Designing a minibinder against an HPr kinase/phosphorylase domain

The site on this target, an HPr kinase/phosphorylase C-terminal domain-containing protein from unclassified Elusimicrobiota, mixes greasy and charged side chains on a mostly helical surface. A binder has to cover the leucines without leaving the neighbouring lysine and arginine cut off from water or a counter-charge. All structures and binding effects described here are computed rather than measured.

The target sequence is: MKKSPAAFPGIFTLHIAGYKLGFESRSKNILSVLKGRYGRFIAKGGADCRFDVSETKGRQTPFKPAVSIDGTCLEIKRGDFKASIDVRTKAGTLKAAANEQCLDAFLRSFLSFLLIRSGGFMLHSAGLVKNGKAYIFPGKSGAGKSTLSKLAASAGAEVISDEINLLKFEKGSFRAYGSPFWGEMRADGRPGSWPLGGIYLLGKAKVNKVSAVAGGEALKLQLRCLVNFDKTPGAAERVLKNASSLLAKAKFERFDFSKANADFLNLI

The starting minibinder, 74 residues long, is: MDKEAEKFIKRLERVLLLLVRKYFKFGGDDDDIEDIFDRAFGYFERVVRVFRDNHDLKKAEKILNKFEDFIDSI

Structure prediction before any mutation:
Amino acid sequence: MKKSPAAFPGIFTLHIAGYKLGFESRSKNILSVLKGRYGRFIAKGGADCRFDVSETKGRQTPFKPAVSIDGTCLEIKRGDFKASIDVRTKAGTLKAAANEQCLDAFLRSFLSFLLIRSGGFMLHSAGLVKNGKAYIFPGKSGAGKSTLSKLAASAGAEVISDEINLLKFEKGSFRAYGSPFWGEMRADGRPGSWPLGGIYLLGKAKVNKVSAVAGGEALKLQLRCLVNFDKTPGAAERVLKNASSLLAKAKFERFDFSKANADFLNLI
Amino acid sequence: MDKEAEKFIKRLERVLLLLVRKYFKFGGDDDDIEDIFDRAFGYFERVVRVFRDNHDLKKAEKILNKFEDFIDSI
């Protein structure tokens, strides 16, 4: 690629899943939280979009953000933040409480919107790297994601995230990206990306086993584990297109694992 | 792929989109509702199996009619 300068040079930038997100604020509190929480994902070279951020107070209820789109303007909001960005100019505003929970909710919501529009997903899942490939284990709370991740890490496997993994379709195939979004492990994945090696539907068992999964079950699991707050008519169509593409291009299997040890890693 | 198979696939895609839209509105939180959607995605799987694996378009269309009726009832 010939040199293409960033749309917003000289701005504090987070680089997550290939998106360069710029932030400007007079609030030292906001910038301190962003730098502290997402420090591993700070990047130089400017940003592709920017938010002018101001500090506000609010409550995180309702927990799920609301998404609306009017022309080229995207709005994402809940009780403790409100973001508005023009997708054409890539310039917007964010009013947010200066805490990790608020800024994390904003970032998850915005990145999910971007990933879906780029042919990908943000999935409630565990993610591991083995032999240079990413293996993603979708599941809701209680499915065993953090247990599997902790056991894998103790055995020396690289964990991308025990809660949220970022999938993107690029040049004919899917990749998983390093994720700053974690659960019980409270540990960021490293920046970068890996080709997708497989998607595993989690089950707990006494004996480790991989087995076939029906396409309808795999489709529903993707939808159930999808992080998405965009309820507009076009969102379902985009998600279905992306989910069908993932079904066609990735290996889906059921993965029953014993929590007794990390021997399940031998099945990958 | 002949014209009839292509029409069927386009219809199946439209019906599946209706299911996904319903799931976005109603799914995710209640075990009884999730069971209803498990049944709906089961219809999808049966249609695909009969069409693709059994090569039986007429039977696949009959099942697709039932699938669409089931979605409409949600």

The binder's first helix lays Leu16, Leu17, Val20, Tyr23 and Phe24 across a target patch that includes Leu219, Leu223, Ala236 and Leu240. From its second helix, Glu34 and Asp38 form salt bridges with the target's Lys220, and Glu34 also reaches Arg224. Further along, the binder's Phe41, Phe44 and Glu45 cover the target stretch from Ala214 to Leu223.

The first design changes binder valine 20 to isoleucine. The valine rests against the target's Leu223, Ala236 and Leu240. This binder is predicted to bind about as avidly as the starting design. Isoleucine meets the same residues, so its extra carbon seems to fit without adding much, and valine stays.

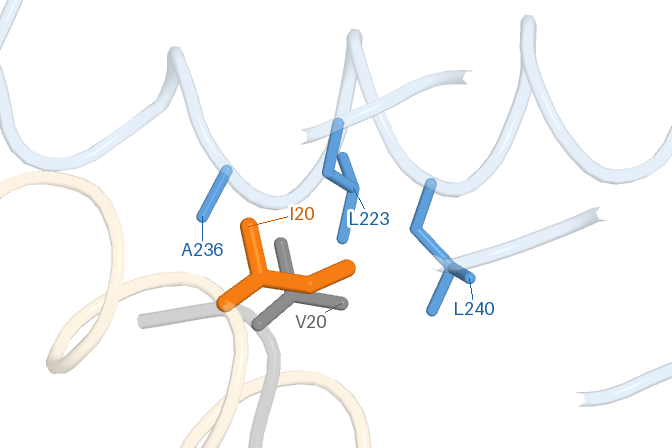
Valine 20 to isoleucine, with the old side chain in gray, the new one in orange and the target's Leu223, Ala236 and Leu240 in blue. These views use one predicted model apiece and draw its polar contacts as dashes; some don't hold up in repeat predictions, and the text doesn't count them.

Next, arginine 21 goes to tyrosine. On the binder's first helix, the arginine only grazes the target's Pro233 and Ala236. The change is expected to leave the binder about as able to bind as before. The ring settles against target Thr232, Pro233 and Ala236, while binder Tyr23 loses contact with target Lys220. These effects may cancel, and the change is not kept.

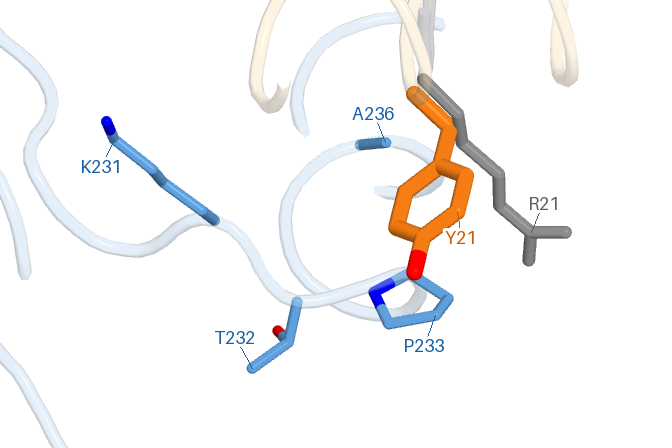
Arginine 21 to tyrosine, with the target's Lys231, Thr232, Pro233 and Ala236.

On the same helix, tyrosine 23 to proline replaces a ring that lies against the target's Lys220, Leu223 and Arg224. The computed verdict is a large loss. Proline makes no lasting contact and the binder shifts, gaining contacts with target Lys64 and Lys140 while its Leu16 leaves target Leu219 and Leu240. Besides removing the ring, proline probably distorts the helix, since it has no backbone amide hydrogen to donate.

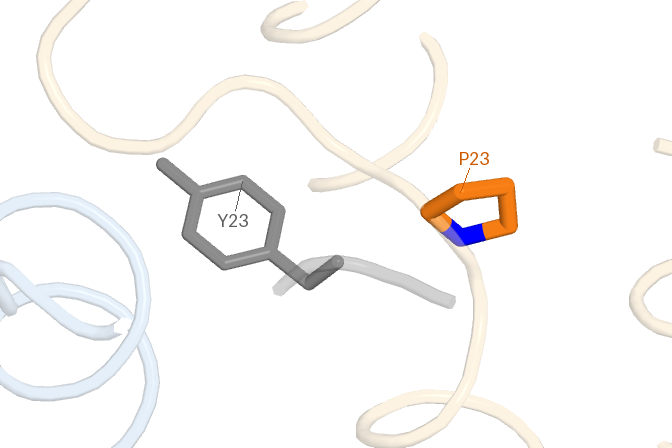
Tyrosine 23 to proline, with the old binder laid onto the new pose and no target residue near enough to draw.

Leucine 16 to tryptophan alters a first-helix residue that sits on the target's Leu219 and Leu240. The prediction marks this change as strongly affinity-reducing. No reliable bound arrangement emerges, so there are no new contacts to read. A plausible inference is that the large, rigid indole cannot fit the space that leucine occupies.

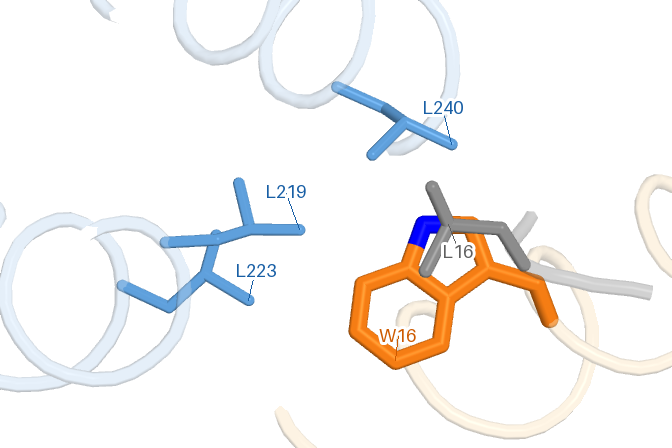
Leucine 16 to tryptophan, with the target's Leu219, Leu223 and Leu240.

Tyrosine 23 to glutamine returns to the binder ring that covers target Lys220, Leu223 and Arg224. The predicted binding outlook is negative relative to the starting design. Glutamine hydrogen-bonds to the backbone of target Leu223 but does not reproduce the ring's packing, and binder Glu34 loses its salt bridge to target Lys220. Glutamine is comfortable in helices, which suggests that the ring itself contributes here.

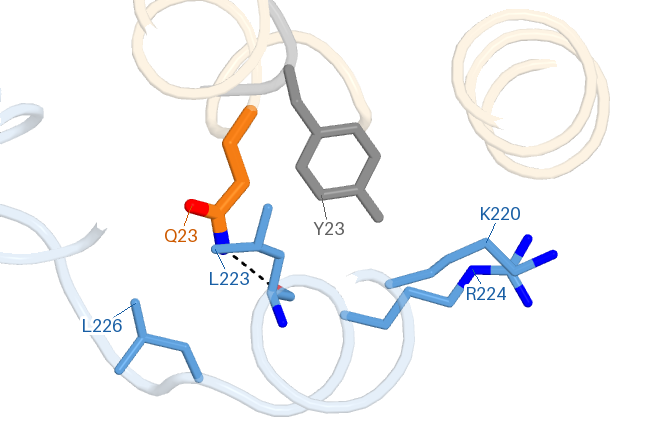
Tyrosine 23 to glutamine, with the target's Lys220, Leu223, Arg224 and Leu226.

On the binder's second helix, phenylalanine 41 goes to serine. The phenylalanine presses against target Leu219, Lys220 and Leu223. Built from the starting design, this variant is modelled as much the weaker binder. Serine finds a hydrogen bond to the backbone of target Gly216, but that is apparently poor compensation for uncovering the leucines. Binder Leu16 and Tyr23 lose some packing too.

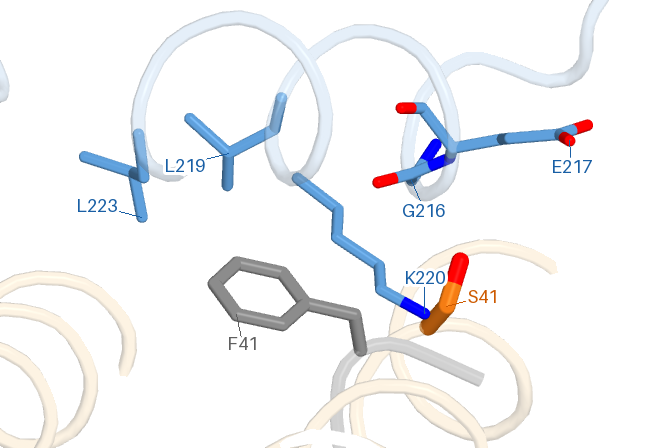
Phenylalanine 41 to serine, with the target's Gly216, Glu217, Leu219, Lys220 and Leu223.

Phenylalanine 41 to methionine replaces the same ring over target Leu219, Lys220 and Leu223. By prediction, this binder should bind more avidly than the starting design. Methionine keeps Leu219 and Lys220, while binder Phe37 now reaches target Leu223 and Arg224. Binder Asp38 gains a salt bridge to Arg224 as binder Glu34 loses its bridge to Lys220. A flexible hydrophobic chain may preserve the cover while letting its neighbours settle. This becomes the best design so far, and Met41 is carried forward.

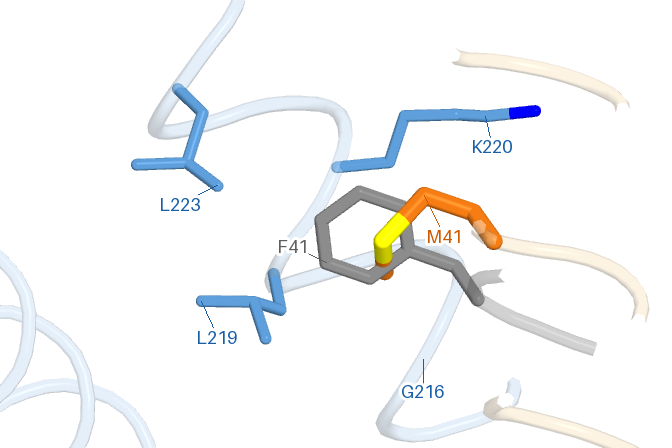
Phenylalanine 41 to methionine, with the target's Gly216, Leu219, Lys220 and Leu223.

One turn along, phenylalanine 44 goes to threonine. In the Met41 design, this ring lies on the target's Gly216 and Leu219. The change is expected to leave the binder far less able to bind. Threonine has no persistent contact with the target. Glycine offers no side chain to meet a partner halfway, so a short residue probably cannot span the gap.

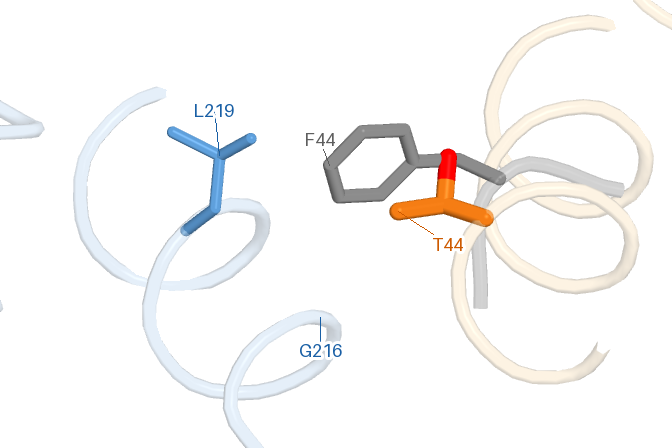
Phenylalanine 44 to threonine, with the target's Gly216 and Leu219.

Phenylalanine 44 to leucine puts an aliphatic side chain in place of that ring on target Gly216 and Leu219. Against the best design so far, the computed verdict is a large loss. Leucine only brushes those residues, and binder Leu16, Val20 and Phe37 each lose some packing. Hydrophobicity alone seems insufficient, and the reach and flat face of the ring probably matter.

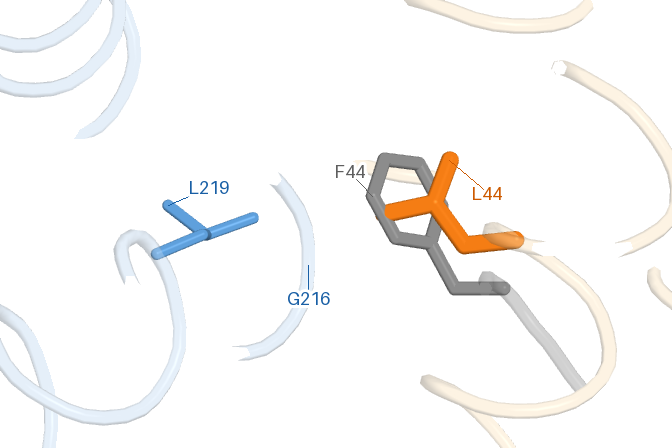
Phenylalanine 44 to leucine, with the target's Gly216 and Leu219.

Back on the first helix, leucine 16 to proline changes the binder's contact with target Leu219 and Leu240. The change is predicted to reduce affinity sharply. As with tryptophan, the binder cannot be placed with any confidence. Proline may disrupt the helix, and together the two variants suggest that this position needs a helix-friendly side chain of about leucine's size.

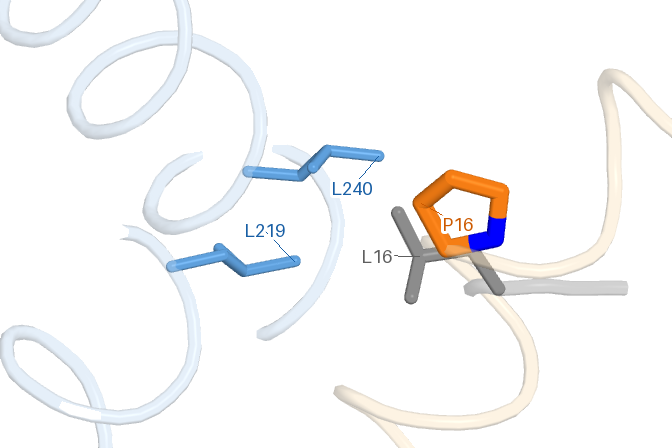
Leucine 16 to proline, with the target's Leu219 and Leu240.

The next design changes glutamate 45 to asparagine. In the best design so far, this second-helix glutamate touches target Gly216 and hydrogen-bonds to the backbone of target Glu217. The modelled outlook for binding is negative. Asparagine bonds to the Gly216 backbone instead, and binder Asp38 loses its salt bridge to target Arg224. A target helix begins here, and its exposed amide groups probably prefer a carboxylate to a shorter, neutral side chain.

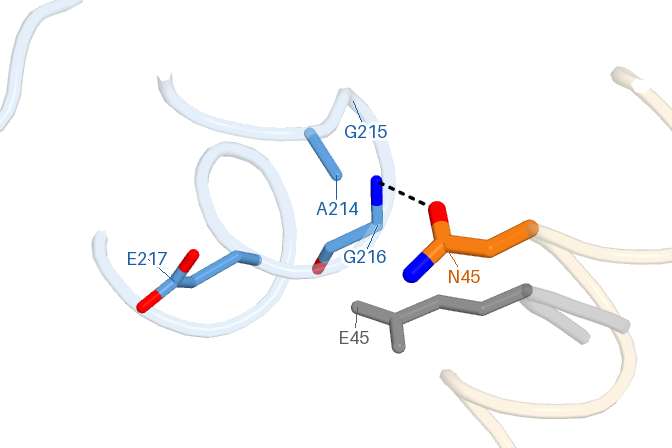
Glutamate 45 to asparagine, with the target's Ala214, Gly215, Gly216 and Glu217.

Phenylalanine 37 to leucine alters a second-helix residue that lies against the target's Lys220, Leu223 and Arg224. Built from the Met41 design, this variant is predicted to be the stronger binder. Leucine stays on Lys220 and Arg224, and binder Tyr23 now hydrogen-bonds to Arg224 and the Leu223 backbone. Binder Glu34 regains its salt bridge to Lys220, although binder Leu16, Leu17 and Asp38 lose contacts. The smaller side chain may give the polar groups room to pair. Leu37 joins Met41 in the best design so far.

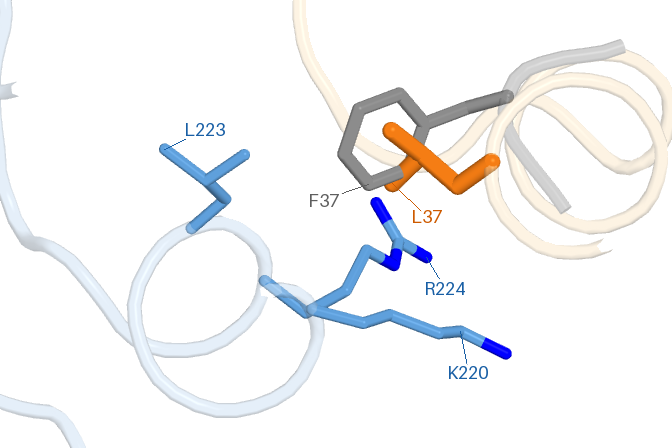
Phenylalanine 37 to leucine, with the target's Lys220, Leu223 and Arg224.

Glutamate 45 to glutamine follows. The binder's glutamate now lies along target Ala214, Gly215 and Gly216 and hydrogen-bonds to the glycine backbones. This binder is expected to bind less avidly than the best design so far. Glutamine still touches Gly216, but the hydrogen bonds are gone. Since it is nearly the same size as glutamate, the result points to the charged carboxylate as what both amides lack.

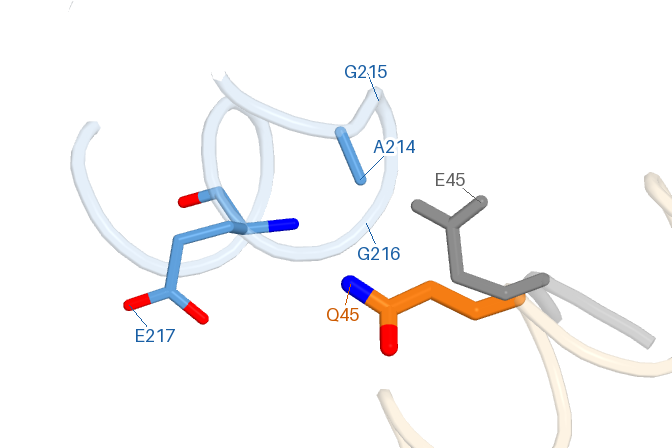
Glutamate 45 to glutamine, with the target's Ala214, Gly215, Gly216 and Glu217.

On the binder's first helix, glutamate 13 goes to tryptophan. The glutamate makes only glancing contact with target Leu240. The change is predicted to leave the binder better able to bind. Tryptophan spreads over target Leu240, Lys241 and Ser244, and no contacts are lost elsewhere. The indole probably extends the buried surface at the rim, covering the leucine and the lysine's hydrocarbon stem. Trp13 is carried forward with Leu37 and Met41.

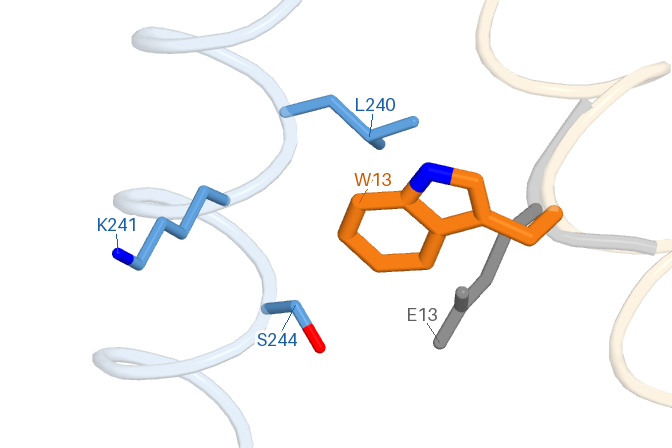
Glutamate 13 to tryptophan, with the target's Leu240, Lys241 and Ser244.

Valine 47 to threonine changes a second-helix binder residue that has no regular contact with the target. The computed verdict is neutral against the best design so far. Threonine does not engage the target either, and its similar shape may be why it is tolerated. A salt bridge appears between binder Asp29 and target Lys64 without evident benefit, and valine is retained.

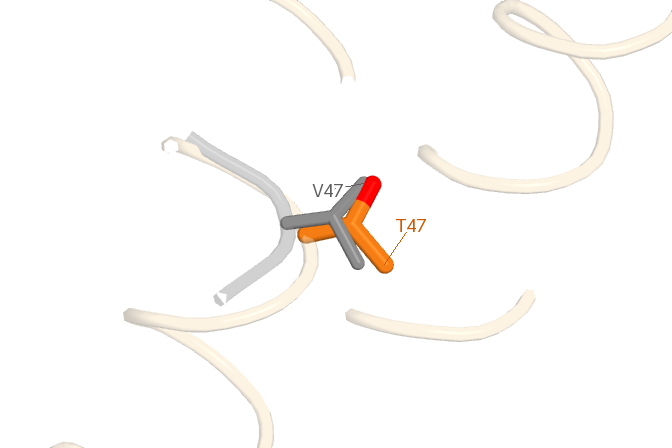
Valine 47 to threonine, with no target residue near enough to draw.

Valine 20 to isoleucine is then tried in the binder carrying Trp13, Leu37 and Met41, where the valine touches target Ala236 and Leu240. The prediction marks the change as roughly affinity-neutral. Isoleucine keeps those contacts and adds target Leu223 and Val239. The contacts do not explain why this brings no gain, and valine stays.

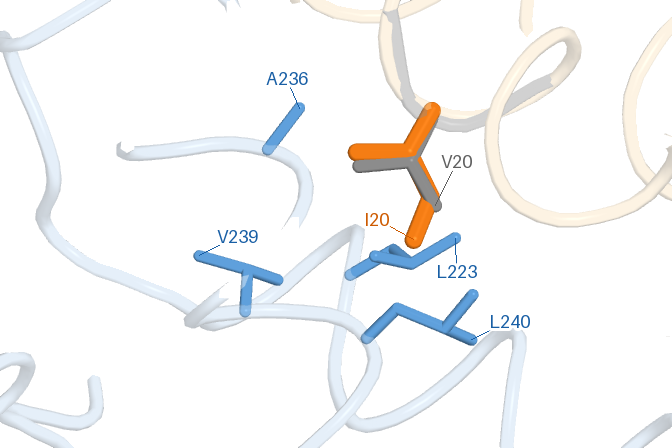
Valine 20 to isoleucine, with the target's Leu223, Ala236, Val239 and Leu240.

The best design overall combines glutamate 13 to tryptophan, phenylalanine 37 to leucine and phenylalanine 41 to methionine. It is predicted to bind far better than the starting design, and its interface is modelled with confidence.

Its sequence is: MDKEAEKFIKRLWRVLLLLVRKYFKFGGDDDDIEDILDRAMGYFERVVRVFRDNHDLKKAEKILNKFEDFIDSI

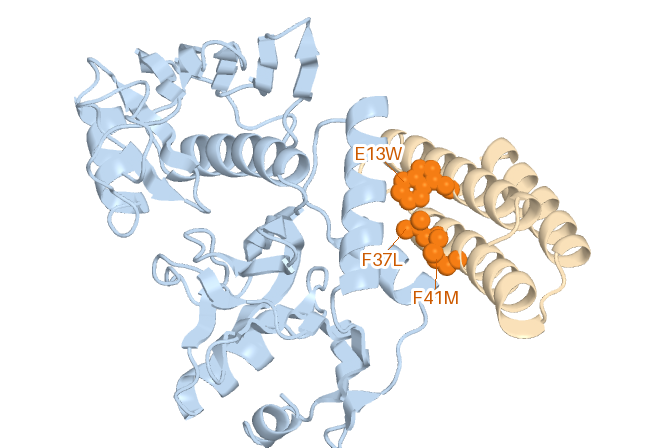
The whole final complex, with the target in pale blue, the binder in pale orange and the side chains that differ from the start as orange spheres.

For this target, the predictions favor a first binder helix that presents a continuous hydrophobic face. They prefer leucine at position 16, accept valine or isoleucine at 20, and favor tyrosine at 23 beside target Leu223 and tryptophan at 13 over target Leu240, Lys241 and Ser244. The binder's Leu17 and Phe24 add to this face, and its Glu34 and Asp38 pair with the target's basic residues, though none of these four was varied.

On the second binder helix, the predictions favor leucine at 37 against target Lys220 and Arg224, methionine at 41 against target Leu219, phenylalanine at 44 over target Gly216, and glutamate at 45 to cap the start of the target helix. They argue against proline in the first binder helix, tryptophan at 16, giving up the ring at 23 or 44, a small polar residue at 41 and a neutral amide at 45. Added contacts alone, as at binder positions 20 and 21, need not improve predicted binding, which appears to depend on matching each side chain's size, shape and charge to the surface it faces.